A nanobody against a Flavobacterium HEPN domain-containing protein

The binder covers a helical surface on a HEPN domain-containing protein from Flavobacterium, where hydrophobic side chains lie among glutamines and charged residues.

Target sequence: MEKFREAIIILFASYEIKYSLEKGRSKDKTEHFVFVQSFLQEFEENLESFAQKYFKDNNFSPEAMAEGKRYMEKIIEKLASKV

Starting nanobody sequence: EVQLQASGGGLVQAGGSLRLSCAASRSDRRLRFAGWYRQAPGKQRELVASIWRDFETHYPDSVKGRFAISRDNAENTVYLQMNSLKPEDTAVYYCNTYLSPFRNFWGQGTQVTVSS

Co-folded model of the target and the binder:
């Protein structure tokens, strides 16, 4: 579980940097909304893909998977609050 | 599991009005922001209205003054009022919502057809 959480934090940090670099590129508020929607969707998809592989490769129990998913939701919410 | 139900589409004559709605199935979620997109056959999907958690709204010039997005946080529902409809507004309309604490959801499309 600890290594899983560490990997998730690294992915989160990389997306924080990505947001900071790209948020100023939009020409108007409608382009900004489209960017934010796509950015969050990409993070969610990449996070889910990583987690499914990690759970399988490390033989996570149903209980461990549920704990990992709760942590992922917390991290997704944290990123969403910054945009 | 969150599901979005979009409704209110249909056939309308040019100059007419329609009101679309998009309701989330779970009341234990908070709506942070939402948008309405449309896609005509052979075209890319385009944003036509957005609303943020502070109720700030934005529109592209093609629909500004004709379309109005609104939201009801108590019902987790997003609306699109479409007035002065034109044949070029014909498309499948999709709602997109970001619900806290979880994530991004897309509704199934609803067809809007505007005849001349």
């Amino acid at each position: 579980m600890e290594k899983f959480r560490e990997a998730i934090i690294i992915l989160f940090a990389s997306y924080e940097i990505k947001y900071s670099l790209e948020k100023g590129r939009s020409k108007d508020k409608t382009e900004h909304f489209v960017f934010v929607q796509s950015f969050l969707q990409e993070f969610e998809e990449n996070l889910e893909s990583f987690a499914q592989k990690y759970f399988k490769d490390n033989n996570f129990s149903p209980e461990a998977m549920a704990e990992g998913k709760r942590y992922m939701e917390k991290i997704i919410e944290k990123l969403a609050s910054k945009v | 599991e969150v599901q979005l139900q979009a409704s209110g589409g249909g056939l309308v004559q040019a100059g007419g009005s329609l009101r679309l709605s998009c309701a989330a199935s779970r009341s234990d979620r908070r709506l942070r922001f939402a948008g309405w997109y449309r896609q005509a056959p052979g075209k890319q999907r385009e944003l036509v209205a957005s609303i943020w958690r502070d109720f700030e709204t934005h529109y592209p010039d093609s629909v500004k003054g004709r379309f109005a997005i609104s939201r009801d946080n108590a019902e987790n529902t997003v609306y699109l009022q479409m007035n002065s409809l034109k044949p070029e507004d014909t498309a499948v309309y999709y709602c997109n919502t970001y619900l806290s604490p979880f994530r991004n959801f897309w509704g199934q499309g609803t067809q809007v057809t505007v005849s001349s």

Residues are numbered sequentially along each chain, not by an antibody scheme. One helical stretch of the target presents hydrophobic F33, V34, V36 and L40 alongside K29, Q37, Q41 and E44, and another presents E73, I76, E77 and A80. The nanobody meets this surface with its three variable loops, CDR1 to CDR3, and part of its framework. Both chains begin with an F33, so take care to tell them apart.

All structures and binding effects here are computed predictions, and however reasonable they look, none has been measured.

Variant 1. Changing F to S at position 33, in CDR1, is predicted to weaken binding. The binder's ring rests against target F33 and L40, whereas the serine version cannot be placed reliably on the target. Lost hydrophobic contact is a likely cause. The starting design stays.

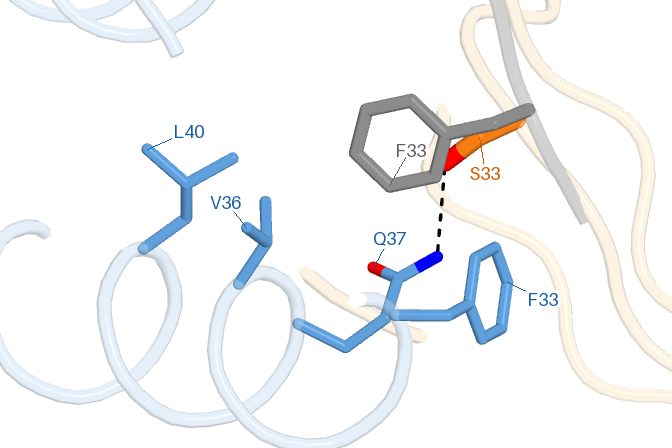
F to S at binder position 33, with the old side chain gray, the new one orange, and target F33, V36, Q37 and L40 blue. Dashes in these pictures mark polar contacts in a single prediction; the text counts only contacts that most of the models share.

Variant 2. A to L at position 34, also in CDR1, is predicted to weaken binding greatly. Alanine only grazes target F33, and with leucine no dependable arrangement of the complex emerges. There may be no room for a larger side chain, and alanine is kept.

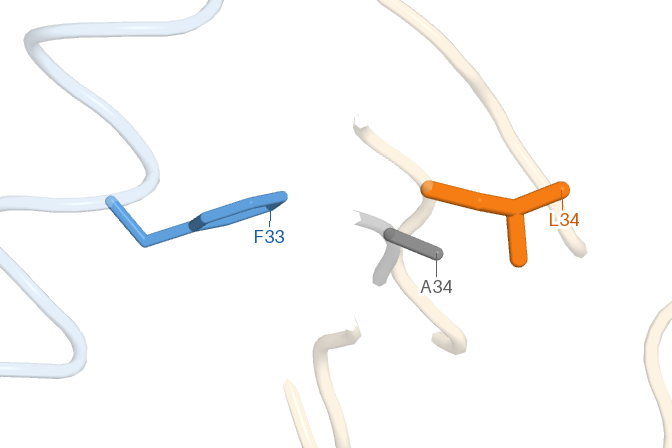
A to L at binder position 34, beside target F33.

Variant 3. With W to E at position 52, in CDR2, predicted binding is about the same. Tryptophan lies against target H32, F33 and V36, while glutamate just brushes F33. The contacts do not explain why losing so much surface costs so little. The mutation is not carried forward.

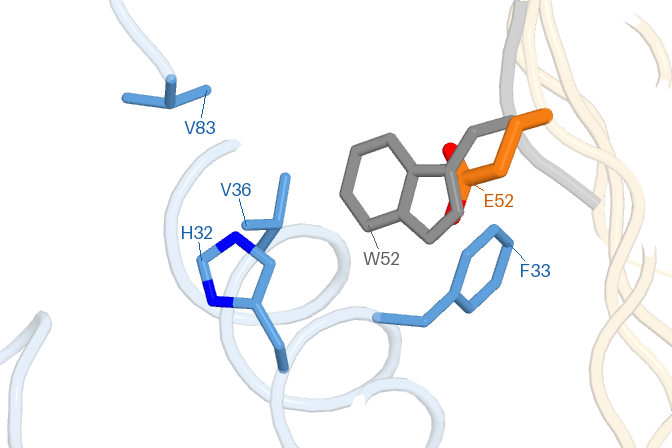
W to E at binder position 52, with target H32, F33, V36 and V83.

Variant 4. A large loss of binding is predicted for G to P at position 35, in CDR1. Glycine has only marginal contact with target F33, and the proline variant finds no convincing placement. Proline restricts the backbone and removes an amide hydrogen, which could distort the local fold. Glycine stays.

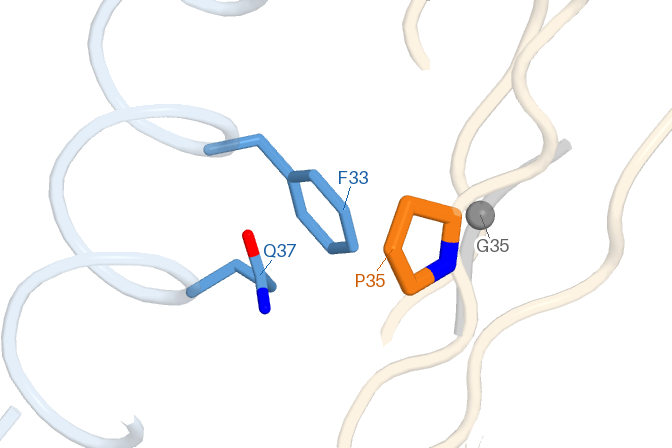
G to P at binder position 35, laid onto the earlier design's pose, with target F33 and Q37.

Variant 5. F to T at position 102, in CDR3, leaves predicted binding essentially unchanged. Phenylalanine skims target E44, I76 and E77, and threonine sits just as loosely by E44, E73 and I76. Neither seems to contribute much in this design, and the mutation is set aside.

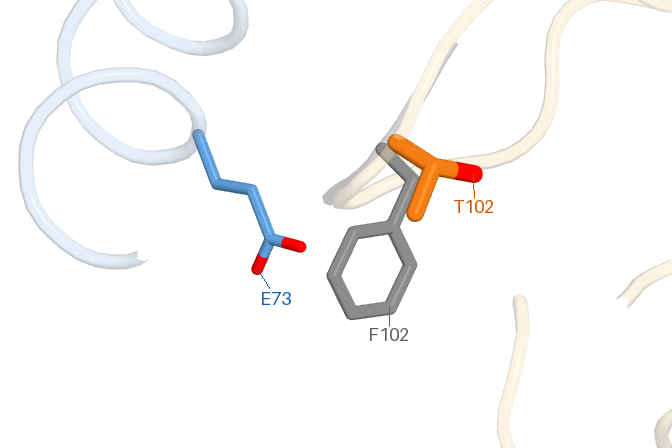
F to T at binder position 102, near target E73.

Variant 6. S to T at position 50, in CDR2, is predicted to weaken binding. Serine fits against target F33, but with threonine the binder's placement becomes uncertain. Threonine keeps the hydroxyl and adds only a methyl group, which suggests a tight space. Serine is retained.

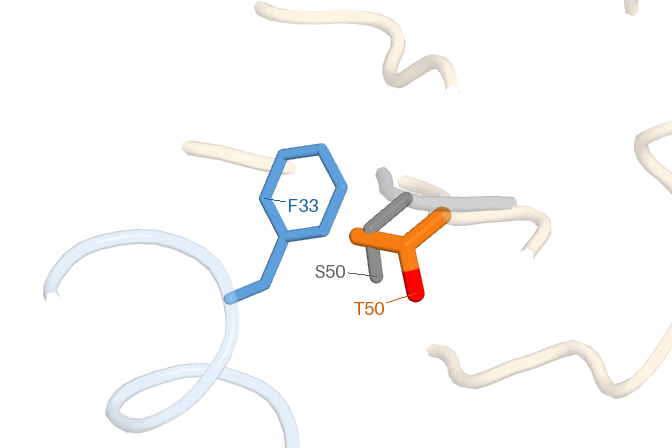
S to T at binder position 50, next to target F33.

Variant 7. Little change in binding is expected from N to Q at position 96, in CDR3. Both side chains lean on target Q37. The longer amide apparently suits this polar neighbour about as well as the shorter one, and the starting design remains the best design so far.

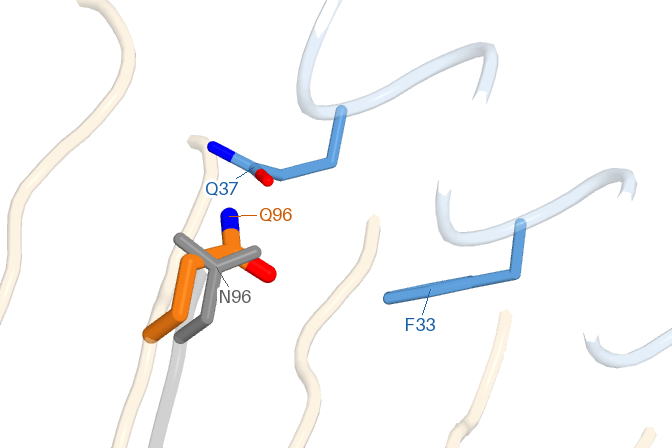
N to Q at binder position 96, with target F33 and Q37.

Variant 8. Y to M at position 98, in CDR3, is predicted to strengthen binding. Tyrosine contacts target L40, whereas methionine settles against target F33 and Q37. Elsewhere, binder R29 gains a salt bridge to target E73, binder R53 gains a hydrogen bond to the backbone of target V83, and binder F33 trades target L40 for V83. The slimmer, flexible methionine may let the whole nanobody seat itself better. This becomes the best design so far.

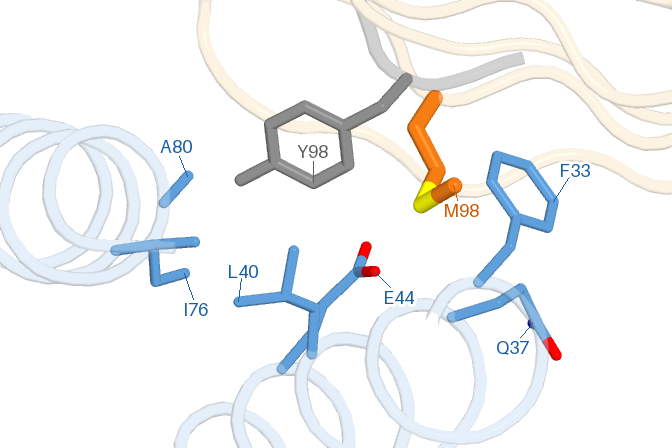
Y to M at binder position 98, with target F33, Q37, L40, E44, I76 and A80.

Variant 9. On the design carrying M98, F to Y at position 102 is predicted to weaken binding. Phenylalanine now lies against target L40, E44 and I76, and its backbone hydrogen-bonds to E77. Tyrosine contacts target L40, I76, E77 and A80, also with a hydrogen bond to E77. Binder F33 and Y37 gain contacts, but binder R29, R32 and F33 lose theirs with target E73, A80 and V83, respectively. Those losses, which include a salt bridge, may outweigh the gains. Phenylalanine stays.

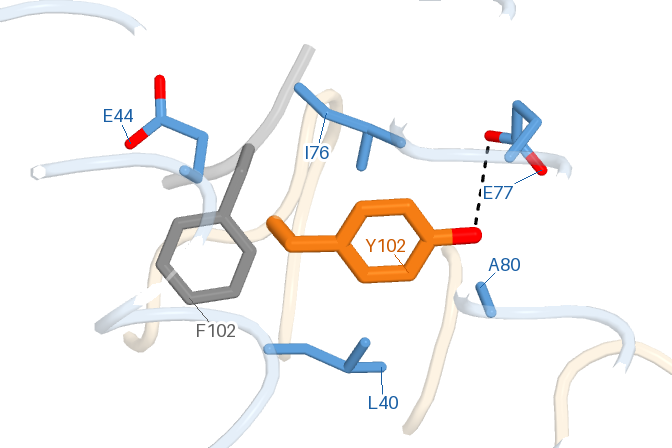
F to Y at binder position 102, with the old binder laid onto the new pose, among target L40, E44, I76, E77 and A80.

Variant 10. Predicted binding weakens sharply with N to F at position 104, in CDR3. Asparagine hydrogen-bonds to target Q37, rests against Q41 and bonds through its backbone to E44. Phenylalanine touches target Q37, L40 and Q41 without those bonds, and binder M98 and F102 lose contact with target F33 and L40, respectively. This spot seems to need a hydrogen-bonding partner, and asparagine is kept.

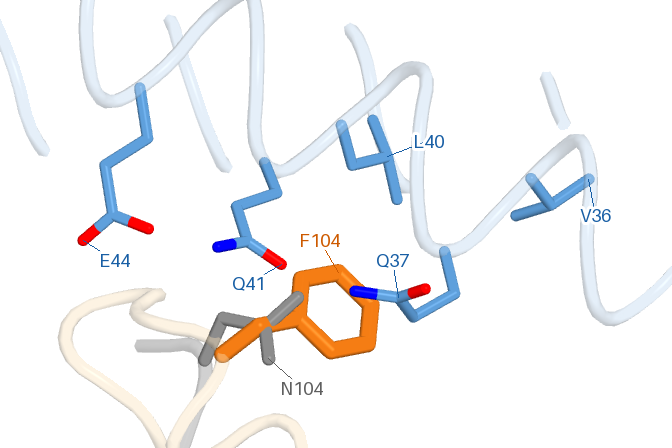
N to F at binder position 104, with target V36, Q37, L40, Q41 and E44.

Variant 11. W to E at position 52, now made alongside M98, is predicted to weaken binding severely. Tryptophan still covers target H32, F33 and V36, but the glutamate version has no reliable bound position. A charge is a poor match for this largely nonpolar patch, yet variant 3 tolerates it. Reliance on tryptophan therefore appears to depend on position 98, for reasons the contacts leave open. W52 remains.

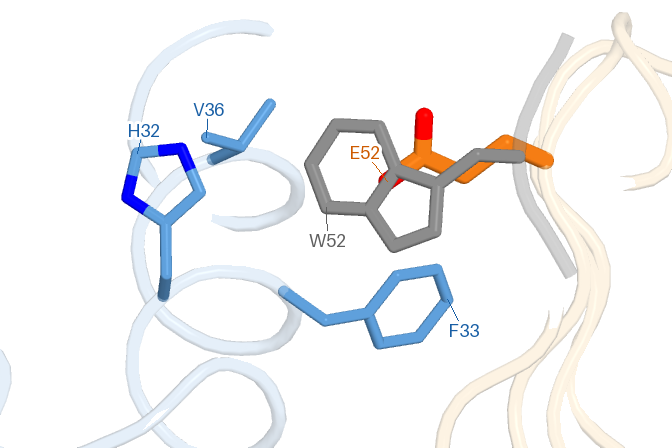
W to E at binder position 52, facing target H32, F33 and V36.

Variant 12. E to D at position 56, in CDR2, makes no clear difference to predicted binding. Glutamate forms a salt bridge with target K29, which the shorter aspartate scarcely reaches. The bridge seems to be worth little, as is common when water competes for surface charges. The mutation is not adopted.

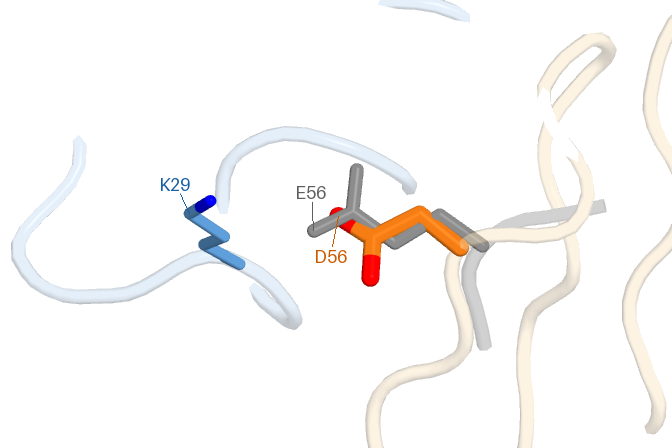
E to D at binder position 56, near target K29.

Variant 13. N to L at position 96 is predicted to weaken binding by a wide margin. Asparagine sits against target Q37, while leucine leaves the complex poorly defined. Since leucine is similar in size and glutamine is tolerated in the starting design, the polar amide may be what matters. Asparagine stays.

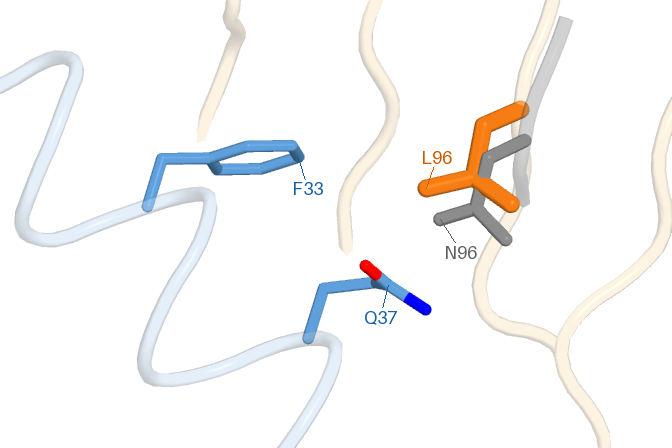
N to L at binder position 96, with target F33 and Q37.

Variant 14. Much weaker binding is predicted for A to Y at position 34. Alanine's faint contact with target F33 gives way to a complex that cannot be modelled with confidence. As with leucine, crowding is the likely problem, and the mutation is dropped.

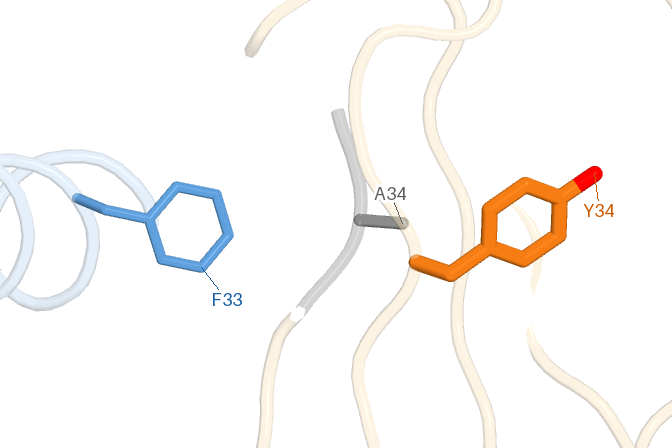
A to Y at binder position 34, beside target F33.

Variant 15. W to L at position 52 is predicted to weaken binding greatly. Tryptophan spans target H32, F33 and V36, and leucine yields no trustworthy placement. With M98 present, hydrophobic character alone seems insufficient, and the broad, flat ring may be needed. Tryptophan is retained.

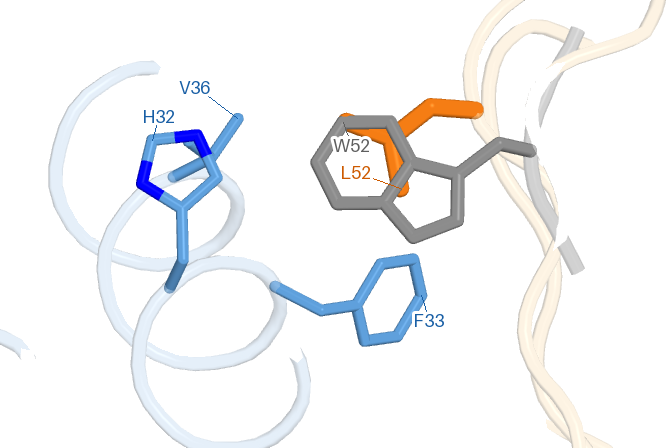
W to L at binder position 52, with target H32, F33 and V36.

Variant 16. A to L at position 34, this time alongside M98, again weakens predicted binding drastically. Alanine hardly meets target F33, yet leucine leaves the binder without a settled position. A residue with little direct contact can still matter, perhaps through the binder's own packing. Alanine stays.

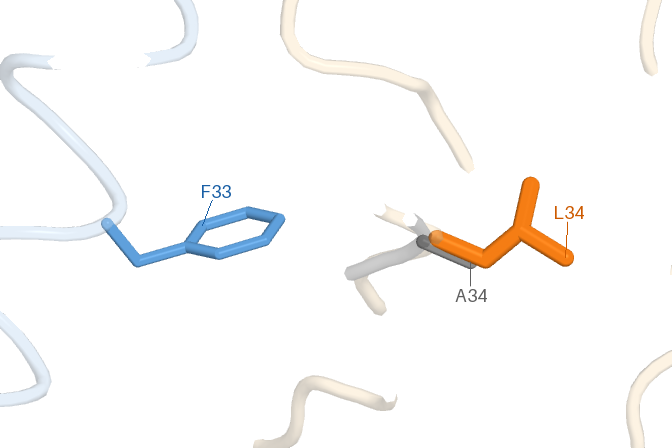
A to L at binder position 34, laid onto the earlier design's pose, with target F33.

Variant 17. F to S at position 33, this time alongside M98, is predicted to strengthen binding. Phenylalanine contacts target F33 and V83, while serine only grazes F33. Binder Y37 gains contact with target F33, and binder F102 replaces R32 against target A80. Binder R53 loses its hydrogen bond to target V83, and binder E56 its salt bridge to target K29. Only position 98 distinguishes this from variant 1: having left target L40, the binder's ring may now be dispensable, and removing it may let neighbours fit better. The best design so far now carries S33 and M98.

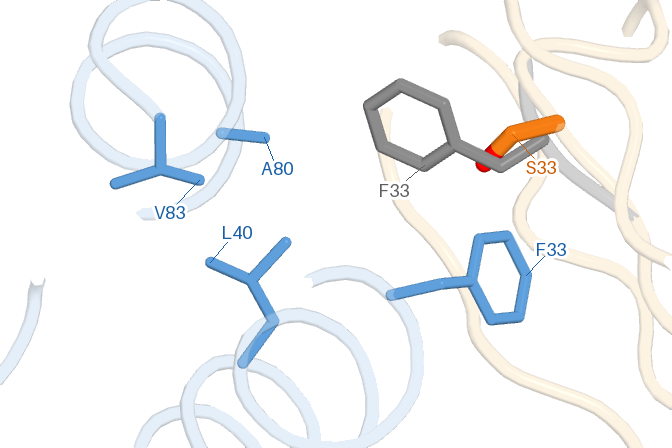
F to S at binder position 33, with target F33, L40, A80 and V83.

Variant 18. S to F at position 50 is predicted to weaken binding heavily. Serine nestles against target F33, and the phenylalanine version cannot be positioned with any certainty. Together with the threonine result, this points to a space too small for added bulk. Serine is kept.

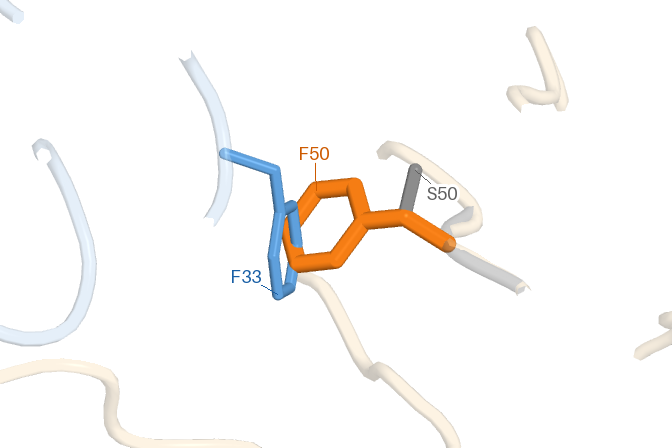
S to F at binder position 50, laid onto the earlier design's pose, with target F33.

Variant 19. Weaker binding is predicted for L to T at position 99, in CDR3. Leucine has no consistent contact with the target, and threonine only brushes target E77. These contacts do not account for the loss, though leucine might help shape the loop. The mutation is left out.

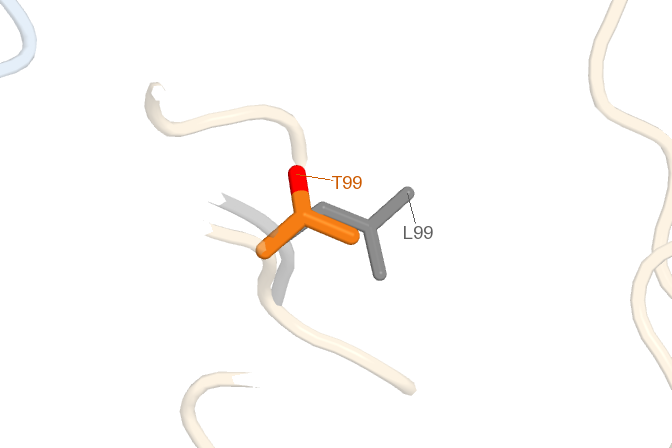
L to T at binder position 99, with no target residue near enough to draw.

The best design overall is variant 17, which combines Y to M at position 98 with F to S at position 33. It is predicted to bind far more strongly than the starting nanobody, although confidence in its modelled interface is only moderate.

Final sequence: EVQLQASGGGLVQAGGSLRLSCAASRSDRRLRSAGWYRQAPGKQRELVASIWRDFETHYPDSVKGRFAISRDNAENTVYLQMNSLKPEDTAVYYCNTMLSPFRNFWGQGTQVTVSS

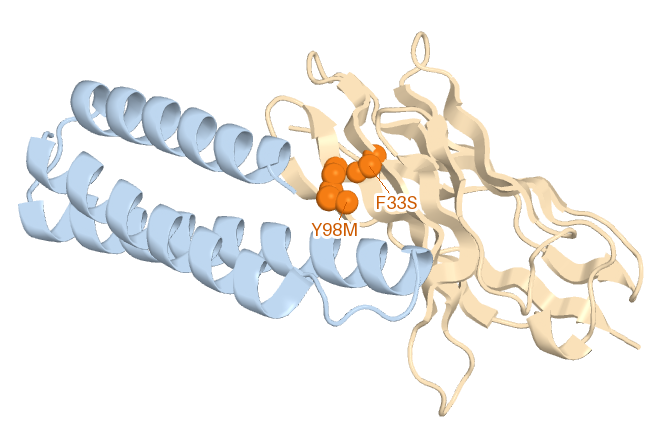
The whole final complex, with the target pale blue, the binder pale orange and the changed side chains, S33 and M98, as orange spheres.

The predictions favor a binder that covers target F33 and its neighbours with aromatic and aliphatic side chains, supplied here by binder Y37, L47, W52 and a flexible M98, while binder F102 covers target L40, I76 and A80. Around target Q37 and Q41, they favor amides at binder positions 96 and 104, joined by a hydrogen bond from binder W106. The target's acidic residues are met by arginines, with binder R29, R32 and R103 pairing with target E73, E77 and E44, respectively, although no variant tests these directly.

The predictions also favor keeping binder A34, G35 and S50 small and retaining L99. They argue against bulk at positions 34 and 50, proline at 35, hydrophobic replacements at 96 and 104, and tyrosine at 102. Some preferences hold only in combination: once the binder has methionine at 98, they favor a small serine at 33 and strongly favor keeping the broad tryptophan ring at 52.